Side-chain replacements in a minibinder against a Roseomonas DUF4376 protein

The target is a DUF4376 domain-containing protein from Roseomonas, or possibly one domain of it: MASTTYAIIATRKQTIDGIEYLKDDVVTTVLWDGKSEYEAGAYQRLELIKPGWTVIDGKLAELPPAPPAGTAAPIRVIRSLAFRDRLAQAKQEAISVAAMQAATAGDGALLTFMLNQAAAAETNLDDPRVQLGINALRGAGLITQAEATALRADGTPDEAA

The starting design is a minibinder of 63 residues: MEVLKLTPEEFEEYLKKRGYKKSGTELAKSKRYEMYEYKNSKGKRLAALYDKKKDIYQVAEVD

Predicted structure:
């Protein structure tokens, strides 16, 4: 049976493991076949991530239409080091320390996100997991909203893979 | 996930017993901290944060 990606969505404002989620925020994603028994948490729901949809500003949203033919497409896949370099070096370090501190307190989600992102050669800015990671950084107070916006911005030619 | 605090000697023994080697992925490096990923032959991943001031590793298996 093929599994597809489902979003776990907060049905109300809540804090999960020190990370604030607003109503309709995507908390995480899961691979699920739609048939096996799956137990969502309290105040959470499952929603299929449809083709052409992703997580934008923490919520499921449809990707913008492709540009007209002959128009340069925005750069949405960048080198993973370029992604991290969007944050000051001191901020990158502070995030790494905070991720280990959260893991010590029993919450490894941020550390896992950071390892996955750092180990990949490229970062796809439209990947729901990348968007969830940015949302988690902001929700944990580790980056500002302005920094989160900067992390989500289109790639420059210098950042392109 | 569980985080262990290890002295440098304990960390080296931990790596040897579990077959972990540096993967080449660096997560942080500064005057005080270094953080690296390690992998073993089973594909398990380890994050290790070294505090140079306290001379202590904090390690977590991430998977």

The site is a helical surface of the target. It offers the nonpolar side chains of Val97, Met100, Leu111, Met114, Leu115 and Ala118, along with polar ones such as Arg84, Glu93, Thr104 and Asn116. The binder covers it with several strands and nearby loops.

Nothing here has been measured, and both the structures and the changes in binding are a model's predictions. Each mutant is made from, and compared with, the baseline, meaning the best design up to that point.

1. What does Val62Leu do? It is predicted to impair binding severely. In the fifth strand of the binder, Val62 rests against the target's Thr112 and Leu115, but with leucine there the binder cannot be placed with confidence. Both side chains are hydrophobic, so the likely problem is shape: leucine is longer and branches farther from the backbone.

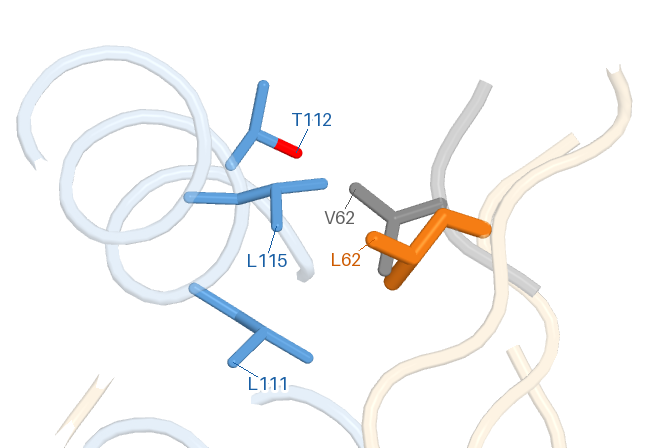
Val62Leu is shown with the old side chain in gray, the new one in orange, and target residues Leu111, Thr112 and Leu115 in blue. Throughout, dashed lines are the polar contacts of just the one model drawn; the text goes by what most predictions agree on, which may be fewer bonds.

2. How does Ala47Glu/Leu49Phe/Gln58Lys fare? This mutant is expected to be a much weaker binder. In the baseline, Ala47 and Leu49 of the fourth strand meet the target's Leu111 and Met100, respectively. Gln58, in the fifth, lies against target Met100 and hydrogen-bonds to Thr104. The mutant brings in two charges and a bulky ring, and has no reliable modelled complex. This comparison cannot apportion the blame.

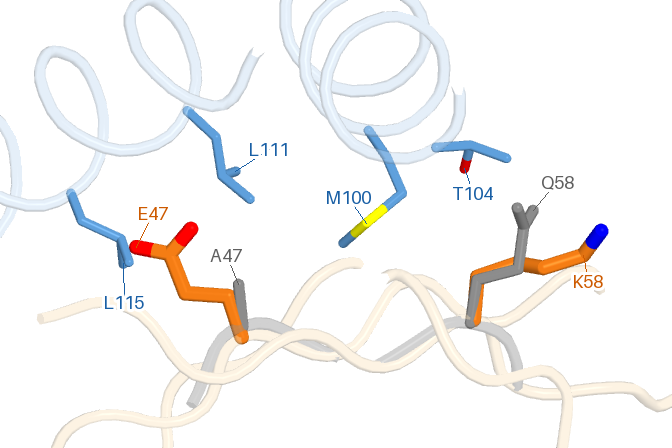
Ala47Glu and Gln58Lys are overlaid on the baseline pose near target Met100, Thr104, Leu111 and Leu115.

3. What about Ala47Glu alone? It is predicted to be strongly deleterious. The alanine's methyl group sits against the target's Leu111, whereas glutamate leaves the binding arrangement uncertain. Burying a larger, charged group beside a leucine is probably costly. This replacement would suffice to explain the previous result, although that does not clear the other two.

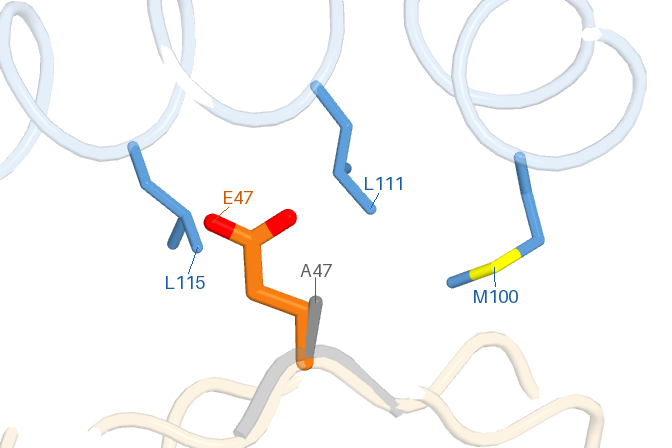
Ala47Glu is overlaid on the baseline pose near target Met100, Leu111 and Leu115.

4. What follows from Arg45Pro? The mutant is far inferior by the score. Arg45, in the binder's fourth strand, hydrogen-bonds to the target's Asn116, and no dependable complex emerges with proline. Proline cannot supply that bond and also lacks the backbone NH used in strand pairing, so the interface, the fold or both may suffer.

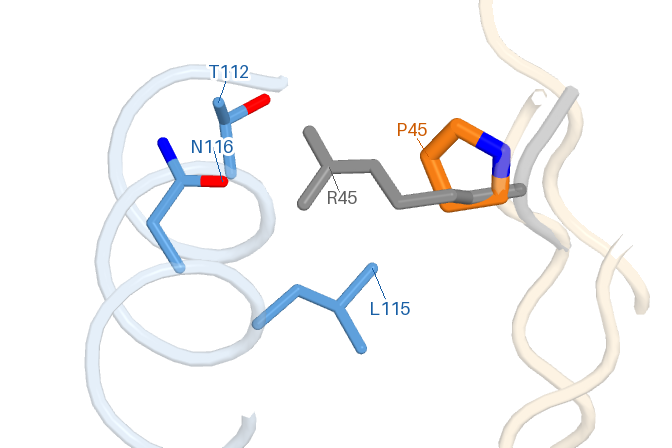
Arg45Pro is overlaid on the baseline pose near target Thr112, Leu115 and Asn116.

5. How does the design respond to Met35Ser? The replacement is predicted to be very harmful. Met35 reaches from the binder's third strand to the target's Ser96, and the serine mutant has no well-defined position on the target. A short, polar side chain plausibly leaves empty the space that methionine fills.

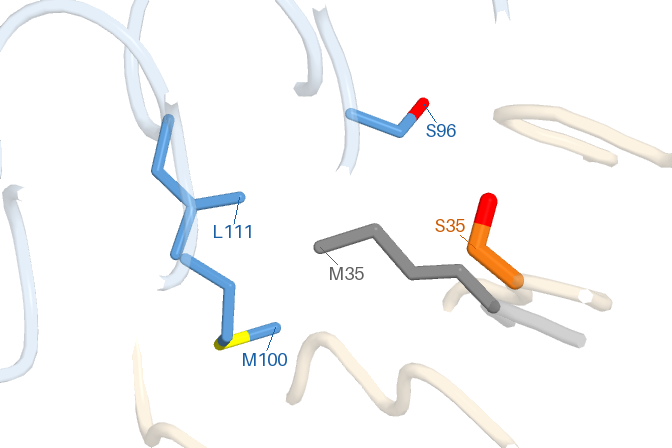
Met35Ser is shown with target Ser96, Met100 and Leu111.

6. What is the effect of Ser30Val/Ala47Glu/Val62Ala? Together they are predicted to impair binding greatly. The binder's loop residue Ser30 touches and hydrogen-bonds to the target's Glu93, while Ala47 and Val62 cover target Leu111, Thr112 and Leu115. The mutant's contacts are too uncertain to read. Because Ala47Glu is so damaging alone, little can be learned about losing the hydroxyl at position 30 or shrinking position 62.

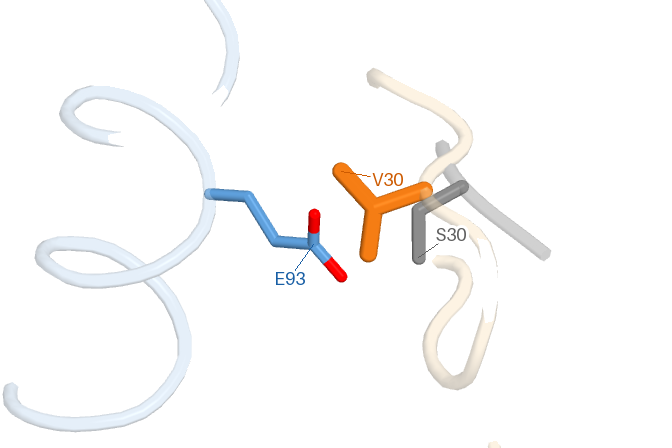
Ser30Val is overlaid on the baseline pose near target Glu93.

7. What does Ser30Gly do? It is predicted to improve binding greatly, and this mutant becomes the baseline. Glycine gives up the serine's hydrogen bond and only grazes the target's Glu93. Backbone hydrogen bonds appear nearby, however, joining binder Lys29 to target Gln89, and binder Arg32 and Tyr33 to target Glu93. Glycine allows backbone angles that other residues disfavor, which may let the loop settle against the helix.

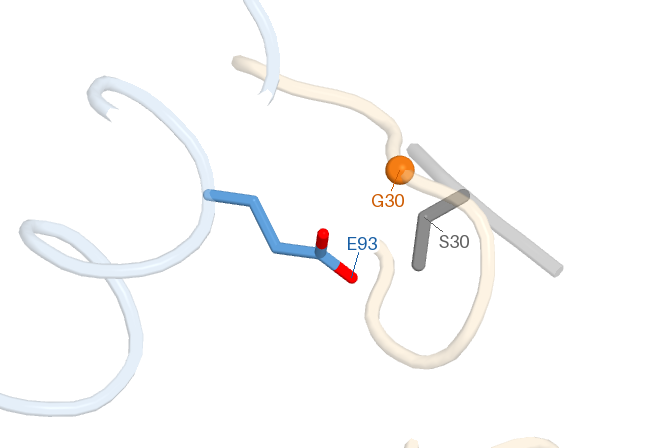
Ser30Gly is shown with target Glu93.

8. How does Leu49Ile/Gln58Met/Ala60Val compare? By the score, it is far inferior. In the baseline, Leu49 contacts the target's Val97 and Met100, Gln58 also leans on Met100, and the fifth strand's Ala60 just reaches target Met100 and Leu111. No trustworthy placement is found for the mutant. Branching close to the backbone may crowd this patch despite the hydrophobic match, but no single replacement is isolated.

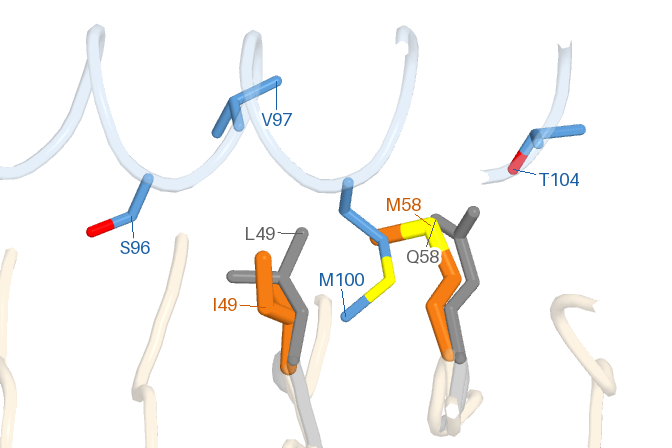
Leu49Ile and Gln58Met are overlaid on the baseline pose near target Ser96, Val97, Met100 and Thr104.

9. What comes of Val62Gln? A much weaker binder is expected. The valine now nestles among the target's Leu111, Thr112 and Leu115, while glutamine yields no convincing complex. Since a longer polar residue and a longer nonpolar one both fare badly, this spot appears to need a compact side chain.

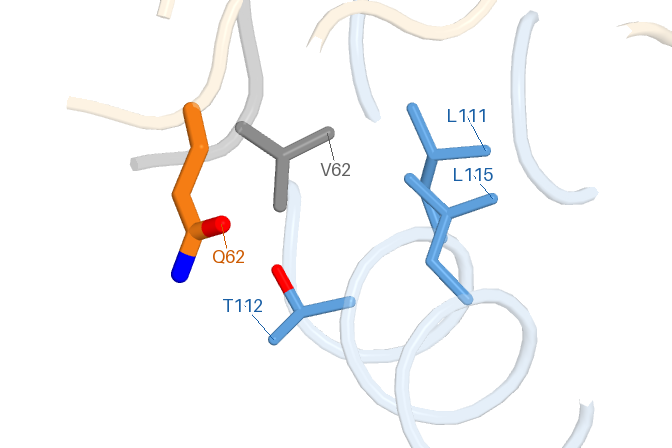
Val62Gln is overlaid on the baseline pose near target Leu111, Thr112 and Leu115.

10. What happens with Tyr33Leu? It is predicted to be highly deleterious. Tyr33, in the binder's third strand, lies across the target's Glu93 and Val97 and makes a backbone hydrogen bond to Glu93. With leucine, the binder's position is unresolved. Leucine could in principle keep a backbone bond, which suggests that the broad aromatic side chain matters.

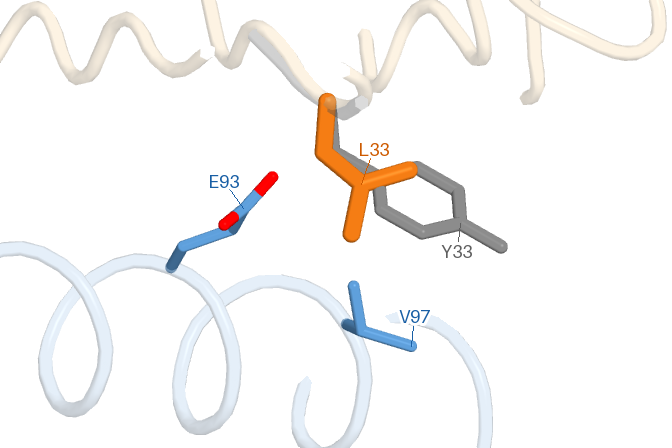
Tyr33Leu is overlaid on the baseline pose near target Glu93 and Val97.

11. How does Gln58Glu fare? This replacement is predicted to impair binding sharply. In the current baseline, Gln58 rests on the target's Met100, and the mutant gives no reliable contacts to compare. Glutamate is nearly the same shape as glutamine, so the probable cost is a negative charge beside a nonpolar surface.

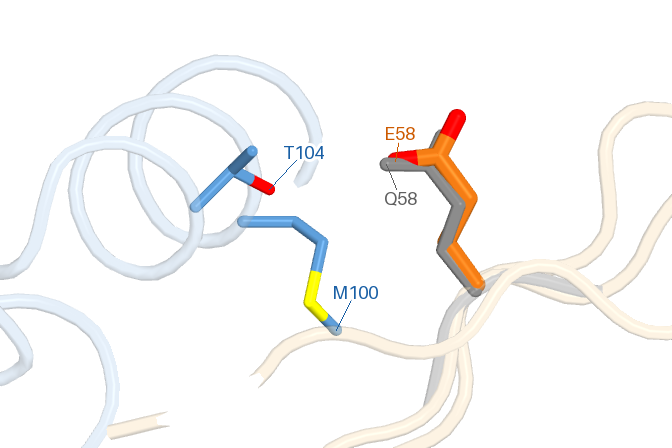
Gln58Glu is overlaid on the baseline pose near target Met100 and Thr104.

12. What does Gly30Pro/Tyr33Asp/Glu37Arg bring? The combination is predicted to be very harmful. Beforehand, binder Gly30 skims the target's Glu93, Tyr33 covers target Glu93 and Val97, and Glu37 in the third strand meets target Leu115. Afterward, the binder cannot be confidently located. A stiffened loop, a lost ring, an acid near Glu93 or the reversed charge at position 37 could each contribute.

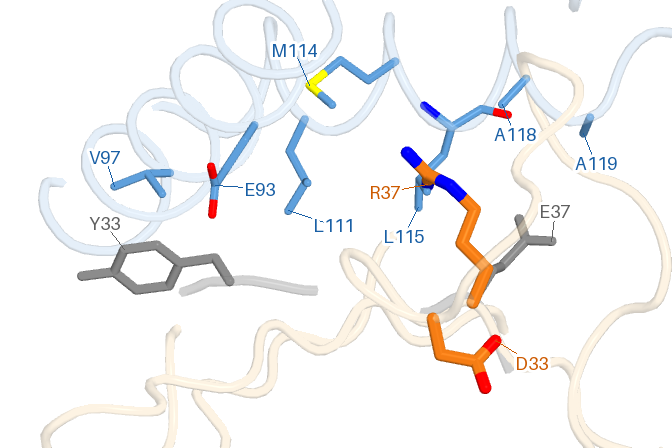
Tyr33Asp and Glu37Arg are overlaid on the baseline pose near target residues including Glu93, Val97 and Leu115.

13. What about Glu37Ser? It is expected to give a weaker binder. Glutamate lies against the target's Leu115, which serine scarcely reaches. Elsewhere, binder Thr25 trades its contact with target Ala118 for a hydrogen bond to Arg84, and binder Leu27 picks up Ala118. These shifts apparently do not make up for the lost reach at position 37.

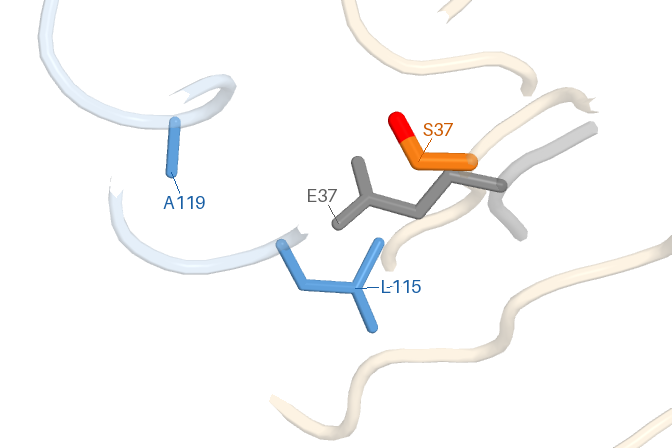
Glu37Ser is shown with target Leu115 and Ala119.

14. How does Thr25Ile/Glu26Val/Glu37Met compare? It is predicted to be beneficial, and all three replacements join Ser30Gly in the baseline. Met37 keeps the contact with the target's Leu115 and extends to Ala118 and Ala119, while binder Leu27 also gains Ala118. In the binder's loop, Ile25 retains target Ala118 but loses Ala119, and Val26 only brushes target Arg84, where Glu26 made a backbone hydrogen bond. A long, uncharged methionine plausibly suits this nonpolar patch, but the credit belongs to the set.

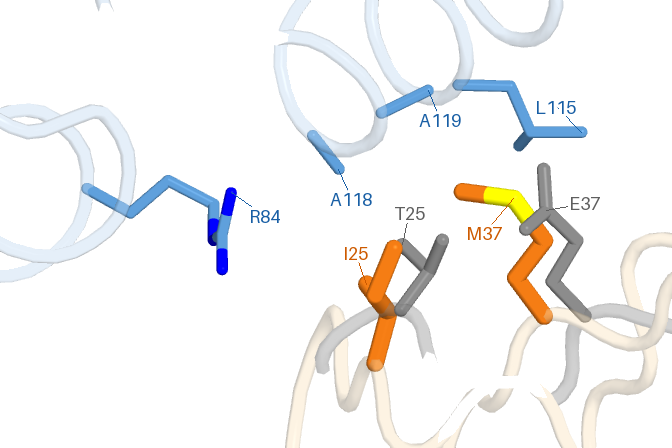
Glu37Met and Thr25Ile are shown with target Arg84, Leu115, Ala118 and Ala119.

15. What is the effect of Val3Trp/Leu27Trp/Gln58Met? It is predicted to be severely deleterious. The binder's loop residue Val3 fits against the target's Met100, Ala103 and Thr104, and Leu27 in the second strand fits against target Met114, Leu115 and Ala118. Binder Gln58 adjoins Met100. The mutant has no credible modelled fit. The tryptophans may be too large, although their effects cannot be separated from each other or from Gln58Met.

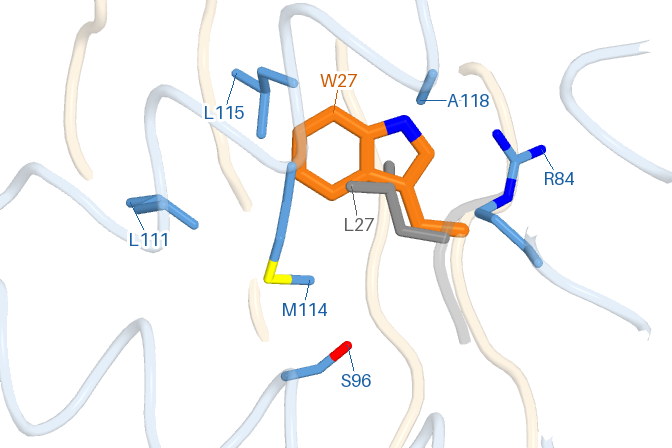
Leu27Trp is overlaid on the baseline pose near target residues including Met114, Leu115 and Ala118.

16. What happens with Leu46Met? It is predicted to be about neutral and is not carried forward. At this fourth-strand position, either side chain makes only glancing contact with the target's Leu115, which may explain the tolerance. Binder Ala60 gains a contact with target Met100, while binder Ala28 loses one with target Gln92.

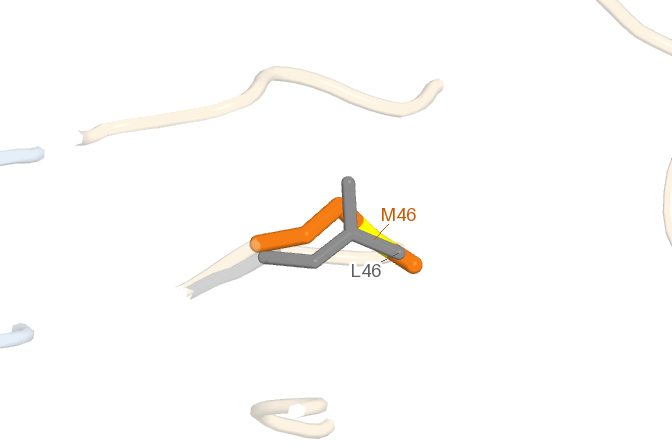
Leu46Met is shown with no target residue close enough to be drawn.

The best design overall carries Thr25Ile/Glu26Val/Ser30Gly/Glu37Met, has a confidently modelled interface and is expected to bind much more strongly than the starting design: MEVLKLTPEEFEEYLKKRGYKKSGIVLAKGKRYEMYMYKNSKGKRLAALYDKKKDIYQVAEVD

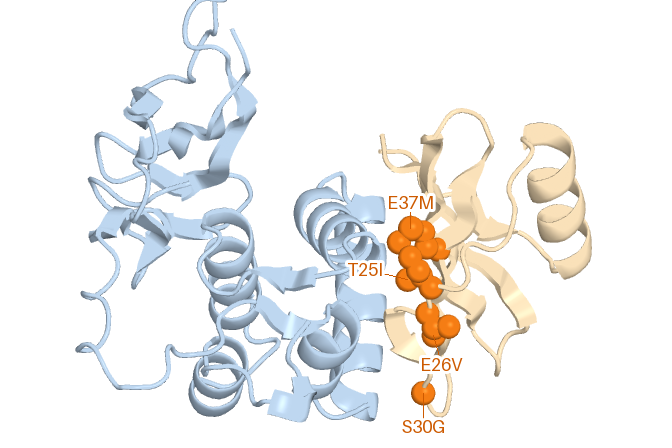
The final complex is shown with the target in pale blue, the binder in pale orange and the side chains that differ from the start as orange spheres.

For this target, the predictions favor a closely fitted, largely nonpolar binder face. Compact Ala47 and Val62 suit the surface around target Leu111 and Leu115, while the longer Met35 spans target Ser96, Met100 and Leu111. Binder position 37 appears to need enough length to reach Leu115, and methionine is favored there in the company of Ile25 and Val26. The binder's Val3, Leu27 and Leu49 extend the hydrophobic cover, though none is varied alone.

Among the more polar contacts, the predictions favor glycine at binder position 30, with neighboring backbone hydrogen bonds to target Gln89 and Glu93. They also favor keeping aromatic Tyr33 over target Glu93 and Val97, Arg45 bonded to target Asn116, and uncharged Gln58 beside target Met100. They argue against a negative charge at binder position 47 or 58, proline at 45, a short polar residue at 35 or 37, leucine at 33, and a side chain longer than valine at 62.